# Side-chain swaps at an antibody interface with an SCP-2 family protein

The target is an SCP-2 sterol transfer family protein from Actinomycetota.

Target sequence: MSTADTKALIAQVITGFQQEVPALQKLKLVFELELRGRGDIQLFRVEVPGPKITRDIASDAKVRLSVPRAEFNELAKDNTIRHWREQFQVGHVTASGPPEILKLIANVVLKQDERTRTRRLSARNSAA

Starting antibody Fv, numbered sequentially along each chain: VH: QVQLVQSGAEVKKPGASVKVSCKASGYNTTSYRMEWVRQAPRQGLEWMGEIVIGSEGSRLNQKFKDRVTMTRDTSTSTVYMELSSLRSEDTAVYYCAREDSDIGFDYWGQGTLVTVSS VL: DIVMTQTPLSLSVTPGQPASISCRSSQSLDNDLGKTFLYWYLHKPGQPPQLLIYEVSKRYSGVPDRFSGSGSGTDFTLKISRVEAEDVGVYYCMQGTYWPPTFGGGTKVEIK

Modelled complex:
């Protein structure tokens, strides 16, 4: 996969996640996306909400998101809060940075996940 | 075989600058972070910043941001840490270390003693 | 920045006896978005630091099983079940969960 293809995939994933978690559309943040191999890495500077993506170490980034390359491809295919949360829970996806920023993002995502889960349960019960 | 070989010891006067090199070999050097850590006499370890040979830019500990520059030479797989406006409290051993994304700082250079004295 | 506080500052241990080193962080290193990146390093005189433990409790390759790490939240411990002469040095914890990475002040271990 070329650098241009990888940037396009990153933009697709971020845009989809911003639609899934609307509160994140107002978040202005620069983060470092680390795509991991077997100890090695490929780094991108990601500026949101944009997104604007360059192949850089993100010297101005406060947050690093670290994802195995294979899992990133799978997350792109099924870009849901549930899928991301599962990958964090098993330890494949990790984040690092200032505690206050990580807590803010986590709270917004978890609150949206609760709303999504509640709506899905209501829809299933109605369809039954 | 992973090796990190640093430049030799340096003696500097206050107000000068020092540039320490770290040459990496034995692995895919363009795709790993290189960390810089220092230790002053009778003190603990202190993280200074990081760089990736195959990428642009660096990330610096805010404490050193105005005085540290990290650069690279991709063709020689060498990173550099330059500390300017040296003070006596900058006397330390300066280490480079490779970060493995799964494990942490797994390989370290031999260290470079920088002595700042009048 | 996360402050890492180690206790004790020094230990004098009879060979073959256990040692325990505590590391406390100024904030919980647990979070919903990732693992706890808590490390232990040993810095022997005349050598660069060496990695002992990563991810709280995982031993780095070649590290003897007499070394074990544990903990969660703000409290972490390195234990040496039977201290040997080659274990002499200064032990440092480091956190990498929150940026920037920070080290503890060190615990000097001596044989006596």
């Amino acid at each position: 996969m070329s650098t241009a293809d990888t940037k396009a995939l990153i933009a697709q994933v971020i845009t989809g996640f911003q639609q899934e978690v609307p509160a994140l559309q107002k978040l202005k943040l620069v983060f470092e996306l680390e795509l991991r191999g077997r100890g090695d890495i490929q780094l991108f500077r990601v500026e949101v909400p944009g997104p604007k993506i360059t192949r850089d170490i993100a010297s101005d980034a406060k947050v690093r998101l670290s994802v195995p390359r294979a899992e990133f491809n799978e997350l792109a295919k099924d870009n849901t809060i549930r899928h991301w949360r599962e990958q964090f829970q098993v330890g494949h996806v990790t984040a690092s940075g200032p505690p206050e920023i990580l807590k803010l993002i986590a709270n917004v995502v978890l609150k949206q996940d609760e709303r999504t889960r509640t709506r899905r349960l209501s829809a299933r019960n109605s369809a039954a | 075989q992973v090796q990190l070989v640093q430049s030799g010891a340096e003696v500097k006067k206050p107000g000068a600058s020092v540039k320490v090199s770290c040459k990496a070999s034995g692995y895919n050097t363009t795709s790993y972070r290189m960390e810089w850590v220092r230790q002053a006499p009778r003190q603990g370890l202190e993280w200074m910043g990081e760089i990736v040979i195959g990428s642009e830019g660096s990330r610096l500990n805010q404490k050193f941001k105005d005085r540290v520059t990290m650069t690279r030479d991709t063709s020689t797989s060498t990173v550099y840490m330059e500390l300017s406006s040296l003070r006596s409290e900058d006397t330390a051993v300066y280490y480079c270390a490779r970060e493995d994304s799964d494990i942490g700082f797994d390989y370290w250079g031999q260290g470079t003693l920088v002595t700042v004295s009048s | 920045d996360i402050v890492m506080t180690q206790t004790p500052l020094s230990l004098s241990v009879t060979p073959g006896q256990p040692a325990s080193i505590s590391c406390r962080s100024s904030q919980s290193l647990d979070n919903d978005l990732g693992k706890t990146f808590l490390y232990w390093y040993l810095h022997k005189p005349g050598q660069p630091p060496q990695l002992l433990i990563y991810e709280v409790s995982k031993r780095y390759s070649g590290v003897p099983d007499r070394f074990s790490g544990s903990g969660s939240g703000t409290d972490f411990t390195l234990k040496i079940s039977r201290v040997e002469a080659e274990d002499v040095g200064v032990y440092y914890c480091m956190q990498g969960t929150y940026w920037p990475p920070t080290f503890g002040g060190g615990t000097k271990v001596e044989i006596k």

All structures and changes in binding described here are computer predictions, not laboratory measurements.

## CDR-H2 and the edge of CDR-L3

The first step combines heavy-chain G57F + light-chain Y98V, and it ranks far lower than the starting design. Heavy-chain Gly57 only grazes target Ile57, while light-chain Tyr98 rests against target Gly97 and Pro99. After the swaps, the antibody cannot be placed reliably on the target. Phenylalanine may need more room than glycine leaves, and valine may be too short to replace the tyrosine ring, but the two effects cannot be separated. The starting sequence remains the working design.

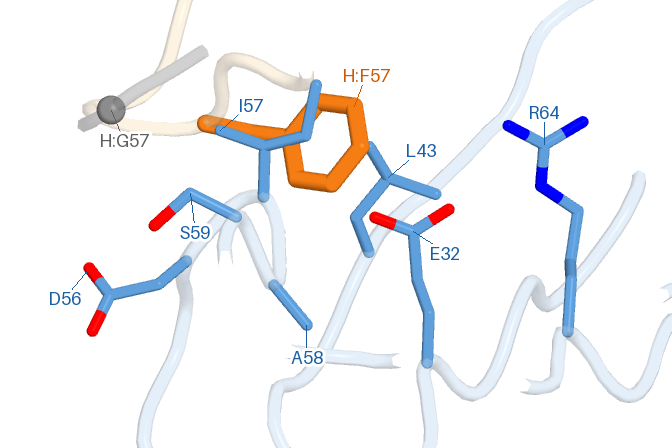
Heavy-chain G57F, laid onto the earlier pose near target Glu32, Leu43, Ile57 and Arg64, with the old side chain gray, the new one orange and target residues blue. Each close-up shows one of several predicted models, with close polar atoms joined by dashes; some don't hold up in repeat predictions, and the text doesn't count them.

Next comes heavy-chain I51W, a large predicted loss. The isoleucine makes only marginal contact with target Ile57, and the tryptophan variant has no dependable binding pose. So faint a contact does not explain the result, although the bulky indole might distort the loop. The isoleucine stays.

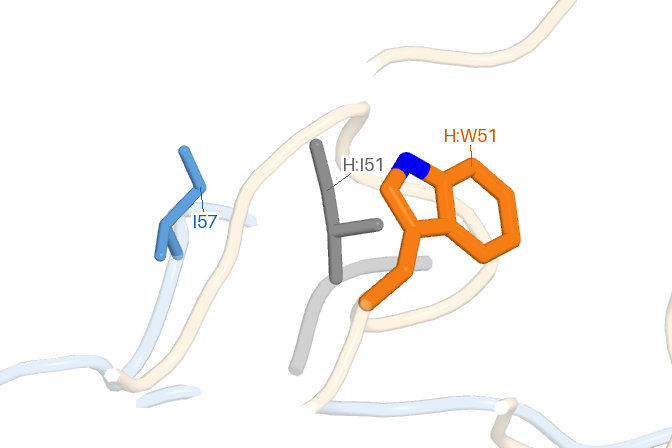
Heavy-chain I51W beside target Ile57.

Heavy-chain E56K is predicted to boost binding. The glutamate shares a main-chain hydrogen bond with target Ile57, whereas the lysine bonds through its backbone to target Asp56. Replacing a negative charge with a positive one near that aspartate plausibly helps, though no salt bridge appears.

Contacts also change farther away. Light-chain Leu33 reaches target Ile105, light-chain Trp99 meets target Val63, and light-chain Thr97 gains a main-chain hydrogen bond with target Gly97. In exchange, heavy-chain Arg59 loses its salt bridge to target Glu32 and its hydrogen bond to target Ala58, and light-chain Tyr98 leaves target Gly97. The benefit may therefore come partly from a closer fit of the light chain. E56K enters the working design.

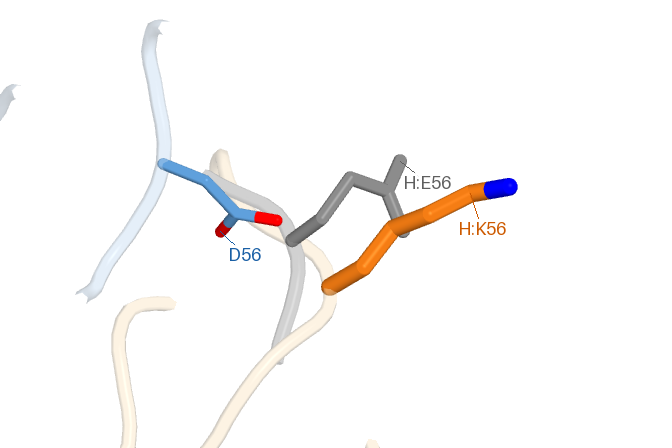
Heavy-chain E56K beside target Asp56.

## CDR-H1 and the target's glutamate pair

Heavy-chain R33Q is computed to be strongly unfavorable. The arginine forms salt bridges with target Glu32 and Glu34 and lies against target Ile41 and Arg64, despite sharing the latter's charge. With glutamine, no convincing complex emerges. A neutral amide can still make hydrogen bonds, but it cannot balance two carboxylates, which suggests that charge and reach matter here. The swap is dropped.

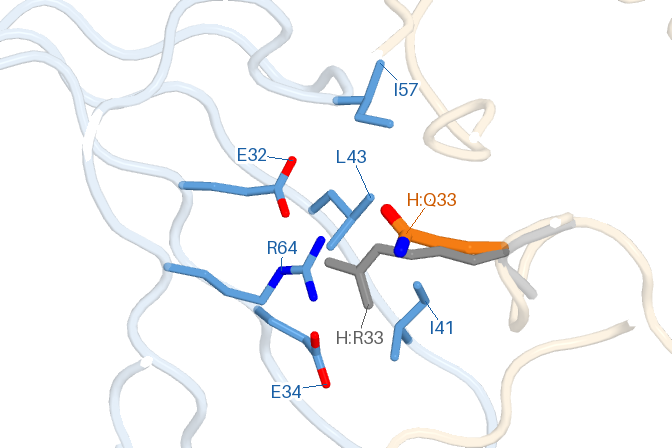
Heavy-chain R33Q, overlaid on the earlier pose with target Glu32, Glu34, Ile41 and Arg64.

The pair heavy-chain Y32F + R33Y ranks far worse than the working design. Heavy-chain Tyr32 normally covers target Gly39 and Asp40, next to the salt bridges of heavy-chain Arg33. The variant's placement is too uncertain to reveal new contacts. Losing the arginine's charge is a likely cause, given R33Q, but the missing hydroxyl at heavy-chain position 32 could contribute. Neither swap is kept.

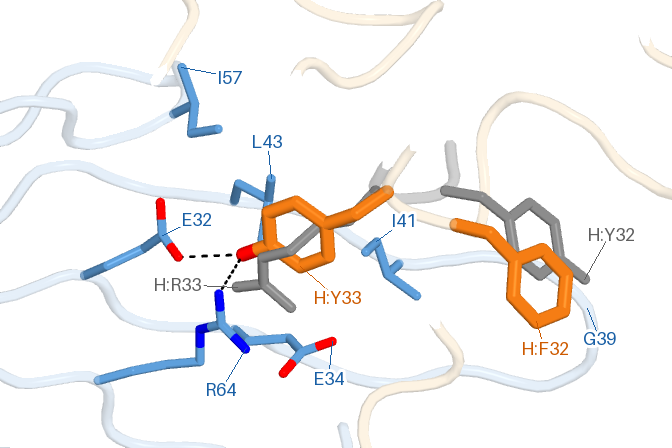
Heavy-chain Y32F + R33Y near target Glu32, Glu34, Gly39, Ile41 and Arg64.

Heavy-chain R33Y + S58A also brings a large predicted loss. Heavy-chain Ser58 merely brushes target Ile57 and Ser59, so the more obvious cost is again the arginine's pairing with the target glutamates, which a neutral ring cannot reproduce. That remains an inference, since the variant finds no reliable pose. The working design is unchanged.

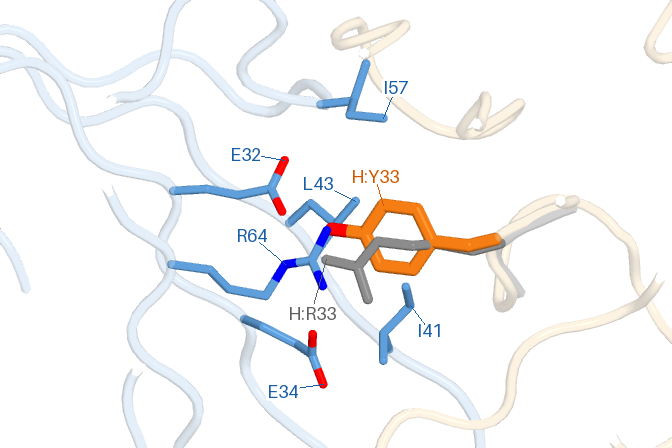
Heavy-chain R33Y, overlaid on the earlier pose among target Glu32, Glu34, Leu43 and Arg64.

## Heavy-chain and light-chain contacts across the target's strands

Heavy-chain S101E + light-chain W99N is predicted to diminish binding sharply. The serine sits against target Arg36 and hydrogen-bonds to the backbone of target Gly39. The tryptophan spreads over target Ala61 through Arg64, Ser96 and Gly97, with a main-chain hydrogen bond to that glycine. No trustworthy arrangement is found for the variant. Glutamate may crowd a close approach to the target's loop, and asparagine offers much less surface than an indole. Either could be responsible, and both are discarded.

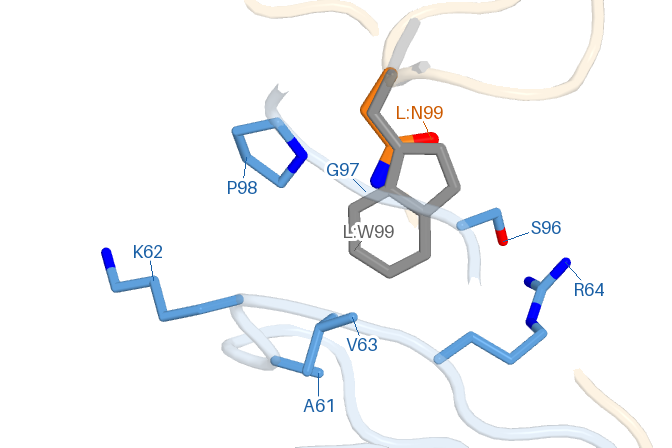
Light-chain W99N, overlaid on the earlier pose with target Ala61 to Arg64 and Ser96 to Pro98.

With heavy-chain R33D + light-chain L33M, the design ranks far lower. The leucine nestles among target Phe88, Ala95, Leu102, Ile105 and Ala106, and its backbone bonds to that of target Ala95. The variant's contacts cannot be read with confidence. Aspartate would put a negative charge where arginine paired with target Glu32 and Glu34, so repulsion is a reasonable suspect. Whether methionine suits the hydrophobic patch remains open, and neither swap goes forward.

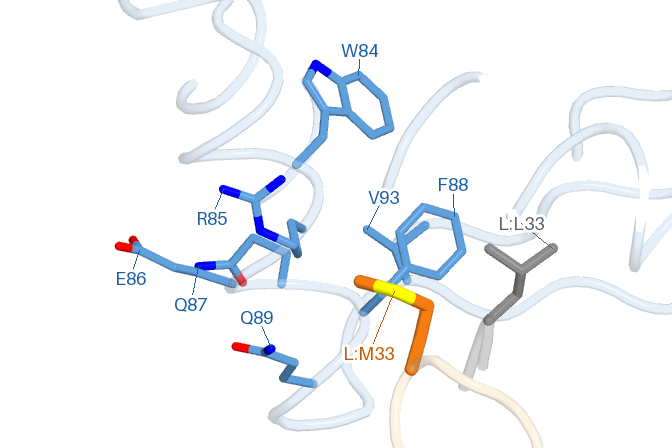
Light-chain L33M, overlaid on the earlier pose with target Trp84 to Gln89 and Val93.

The next step, heavy-chain R59Y, is computed to be highly unfavorable. In the working design, this arginine's only notable interaction is its closeness to the like-charged target Arg64. Removing that charge might seem helpful, yet the tyrosine variant has no well-defined pose. The contacts do not account for this loss, and the arginine is retained.

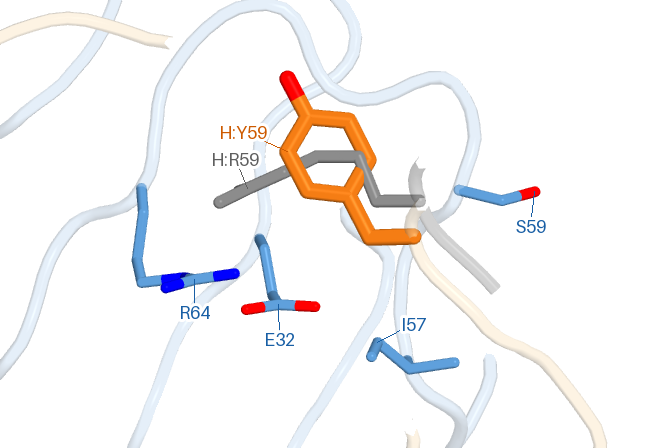
Heavy-chain R59Y near target Glu32, Ile57, Ser59 and Arg64.

Light-chain W99Y ranks much worse than the working design. Tyrosine makes a hydrogen bond to target Arg64 in place of the tryptophan's broad packing and its backbone bond to target Gly97. The antibody also shifts: heavy-chain Ser31 loses its hydrogen bond with target Ile41, and heavy-chain Tyr32 comes away from target Gly39 and Asp40. The larger indole apparently helps seat both chains in a way that a smaller aromatic ring does not. Tryptophan stays.

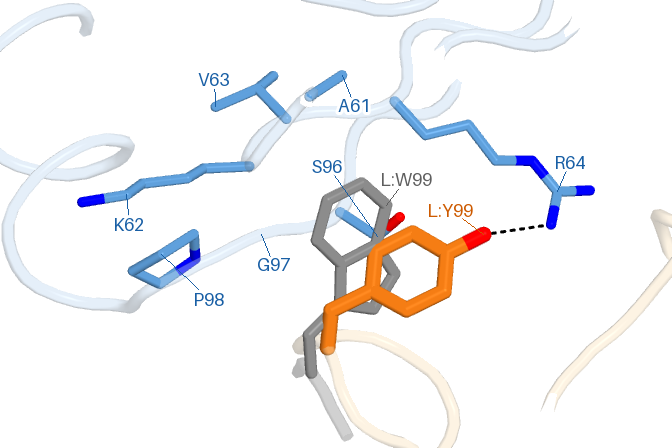
Light-chain W99Y with target Ala61 to Arg64 and Ser96 to Pro98.

## Around target Arg36 and the adjoining loop

Heavy-chain S31H + light-chain Y98I gives a large predicted loss. Histidine trades the serine's main-chain bond with target Ile41 for packing along target Arg38, Gly39 and Asp40, plus a hydrogen bond to that aspartate's backbone. Isoleucine keeps the tyrosine's contact with target Pro99 but not with target Leu102.

Nearby, heavy-chain Asn28 gains a hydrogen bond to target Gly39, and heavy-chain Val52 meets target Leu43. However, heavy-chain Tyr32 leaves target Gly39 and Asp40, and heavy-chain Arg33 leaves target Ile41. The new contacts seem not to repay those displaced, although neither swap can be blamed alone. Both are set aside.

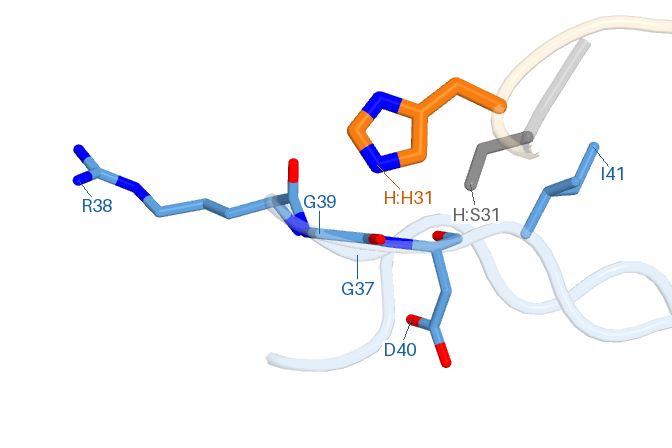
Heavy-chain S31H beside target Gly37 to Ile41, with the old binder laid onto the new pose.

Heavy-chain D102E leaves the ranking essentially unchanged. Either acid forms a salt bridge with target Arg36, so the site appears to tolerate an extra methylene when the charge is preserved. Heavy-chain Arg59 regains its salt bridge with target Glu32, without a clear predicted benefit. The working design keeps aspartate.

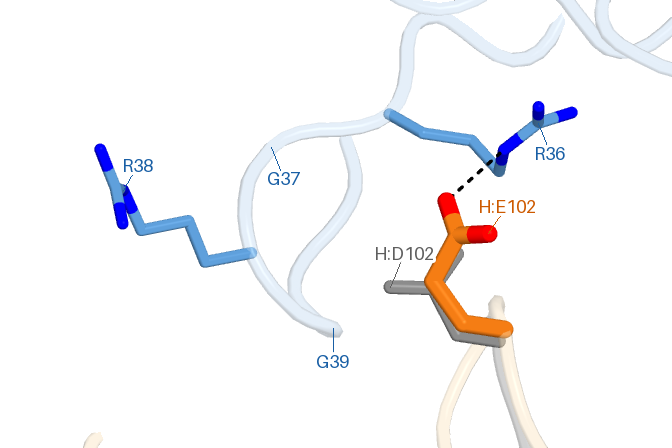
Heavy-chain D102E beside target Arg36 to Gly39.

## CDR-L1 and the rim of CDR-H2

Heavy-chain S58A + light-chain F37L is a predicted gain. Alanine skims target Ile57 and Ser59 just as serine does, and leucine takes over the phenylalanine's contact with target Thr94. Light-chain Lys35 loses its own contact with that threonine. These small differences do not explain the improvement or show which swap produces it. Both join the working design, and the tolerance of alanine here points to R33Y as the likelier problem in their earlier pairing.

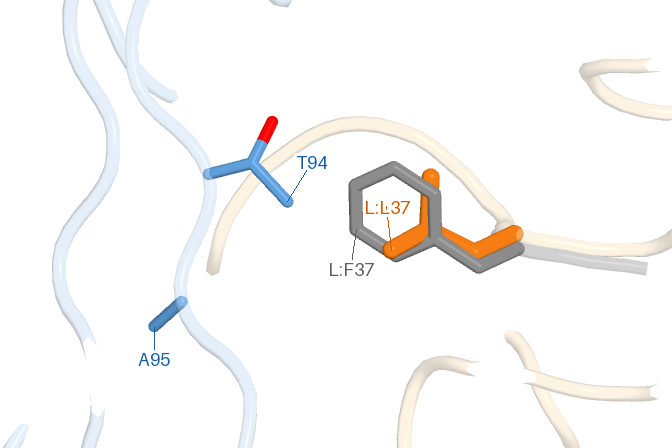
Light-chain F37L beside target Thr94 and Ala95.

Light-chain D32I is predicted to diminish binding greatly. The aspartate has only glancing contact with target Phe88 and Ala106, and isoleucine makes no consistent contact at all. The antibody moves, separating heavy-chain Arg33 from target Glu32 and Ile41, and light-chain Leu33 from target Ile105. The aspartate may support the loop shape that presents the neighboring leucine, and it is kept.

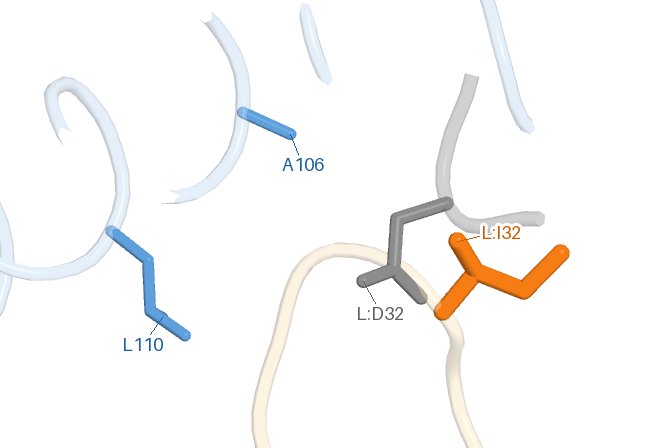
Light-chain D32I near target Ala106 and Leu110.

## The whole interface

The best design carries heavy-chain E56K + S58A and light-chain F37L. It ranks far higher than the start, and its interface is predicted with confidence.

Final sequence: VH: QVQLVQSGAEVKKPGASVKVSCKASGYNTTSYRMEWVRQAPRQGLEWMGEIVIGSKGARLNQKFKDRVTMTRDTSTSTVYMELSSLRSEDTAVYYCAREDSDIGFDYWGQGTLVTVSS VL: DIVMTQTPLSLSVTPGQPASISCRSSQSLDNDLGKTLLYWYLHKPGQPPQLLIYEVSKRYSGVPDRFSGSGSGTDFTLKISRVEAEDVGVYYCMQGTYWPPTFGGGTKVEIK

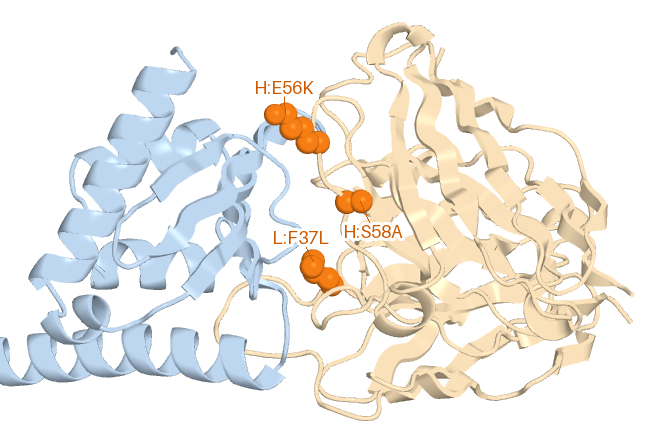
The final complex, with the target pale blue, the binder pale orange and the side chains that differ from the start as orange spheres.

On the heavy chain, the predictions favor complementary charges: Arg33 against target Glu32 and Glu34, Glu50 against target Arg64, and either acid at position 102 against target Arg36. Lysine is preferred to glutamate at heavy-chain position 56. Heavy-chain Ser31, Tyr32 and Ser101 hold the stretch from target Gly39 to Ile41 through backbone hydrogen bonds and close packing.

On the light chain, the predictions favor well-fitted nonpolar surface: the full indole of Trp99, Leu33 in the patch around target Phe88 and Leu102, and Tyr98 over target Pro99. The smaller light-chain Leu37 and heavy-chain Ala58 are favored as a pair.

The predictions argue against removing the positive charge of heavy-chain Arg33 or shrinking light-chain Trp99. They also discourage treating sparse contact as free space, since larger or more hydrophobic replacements for heavy-chain Ile51, heavy-chain Arg59 and light-chain Asp32 each bring a large predicted loss.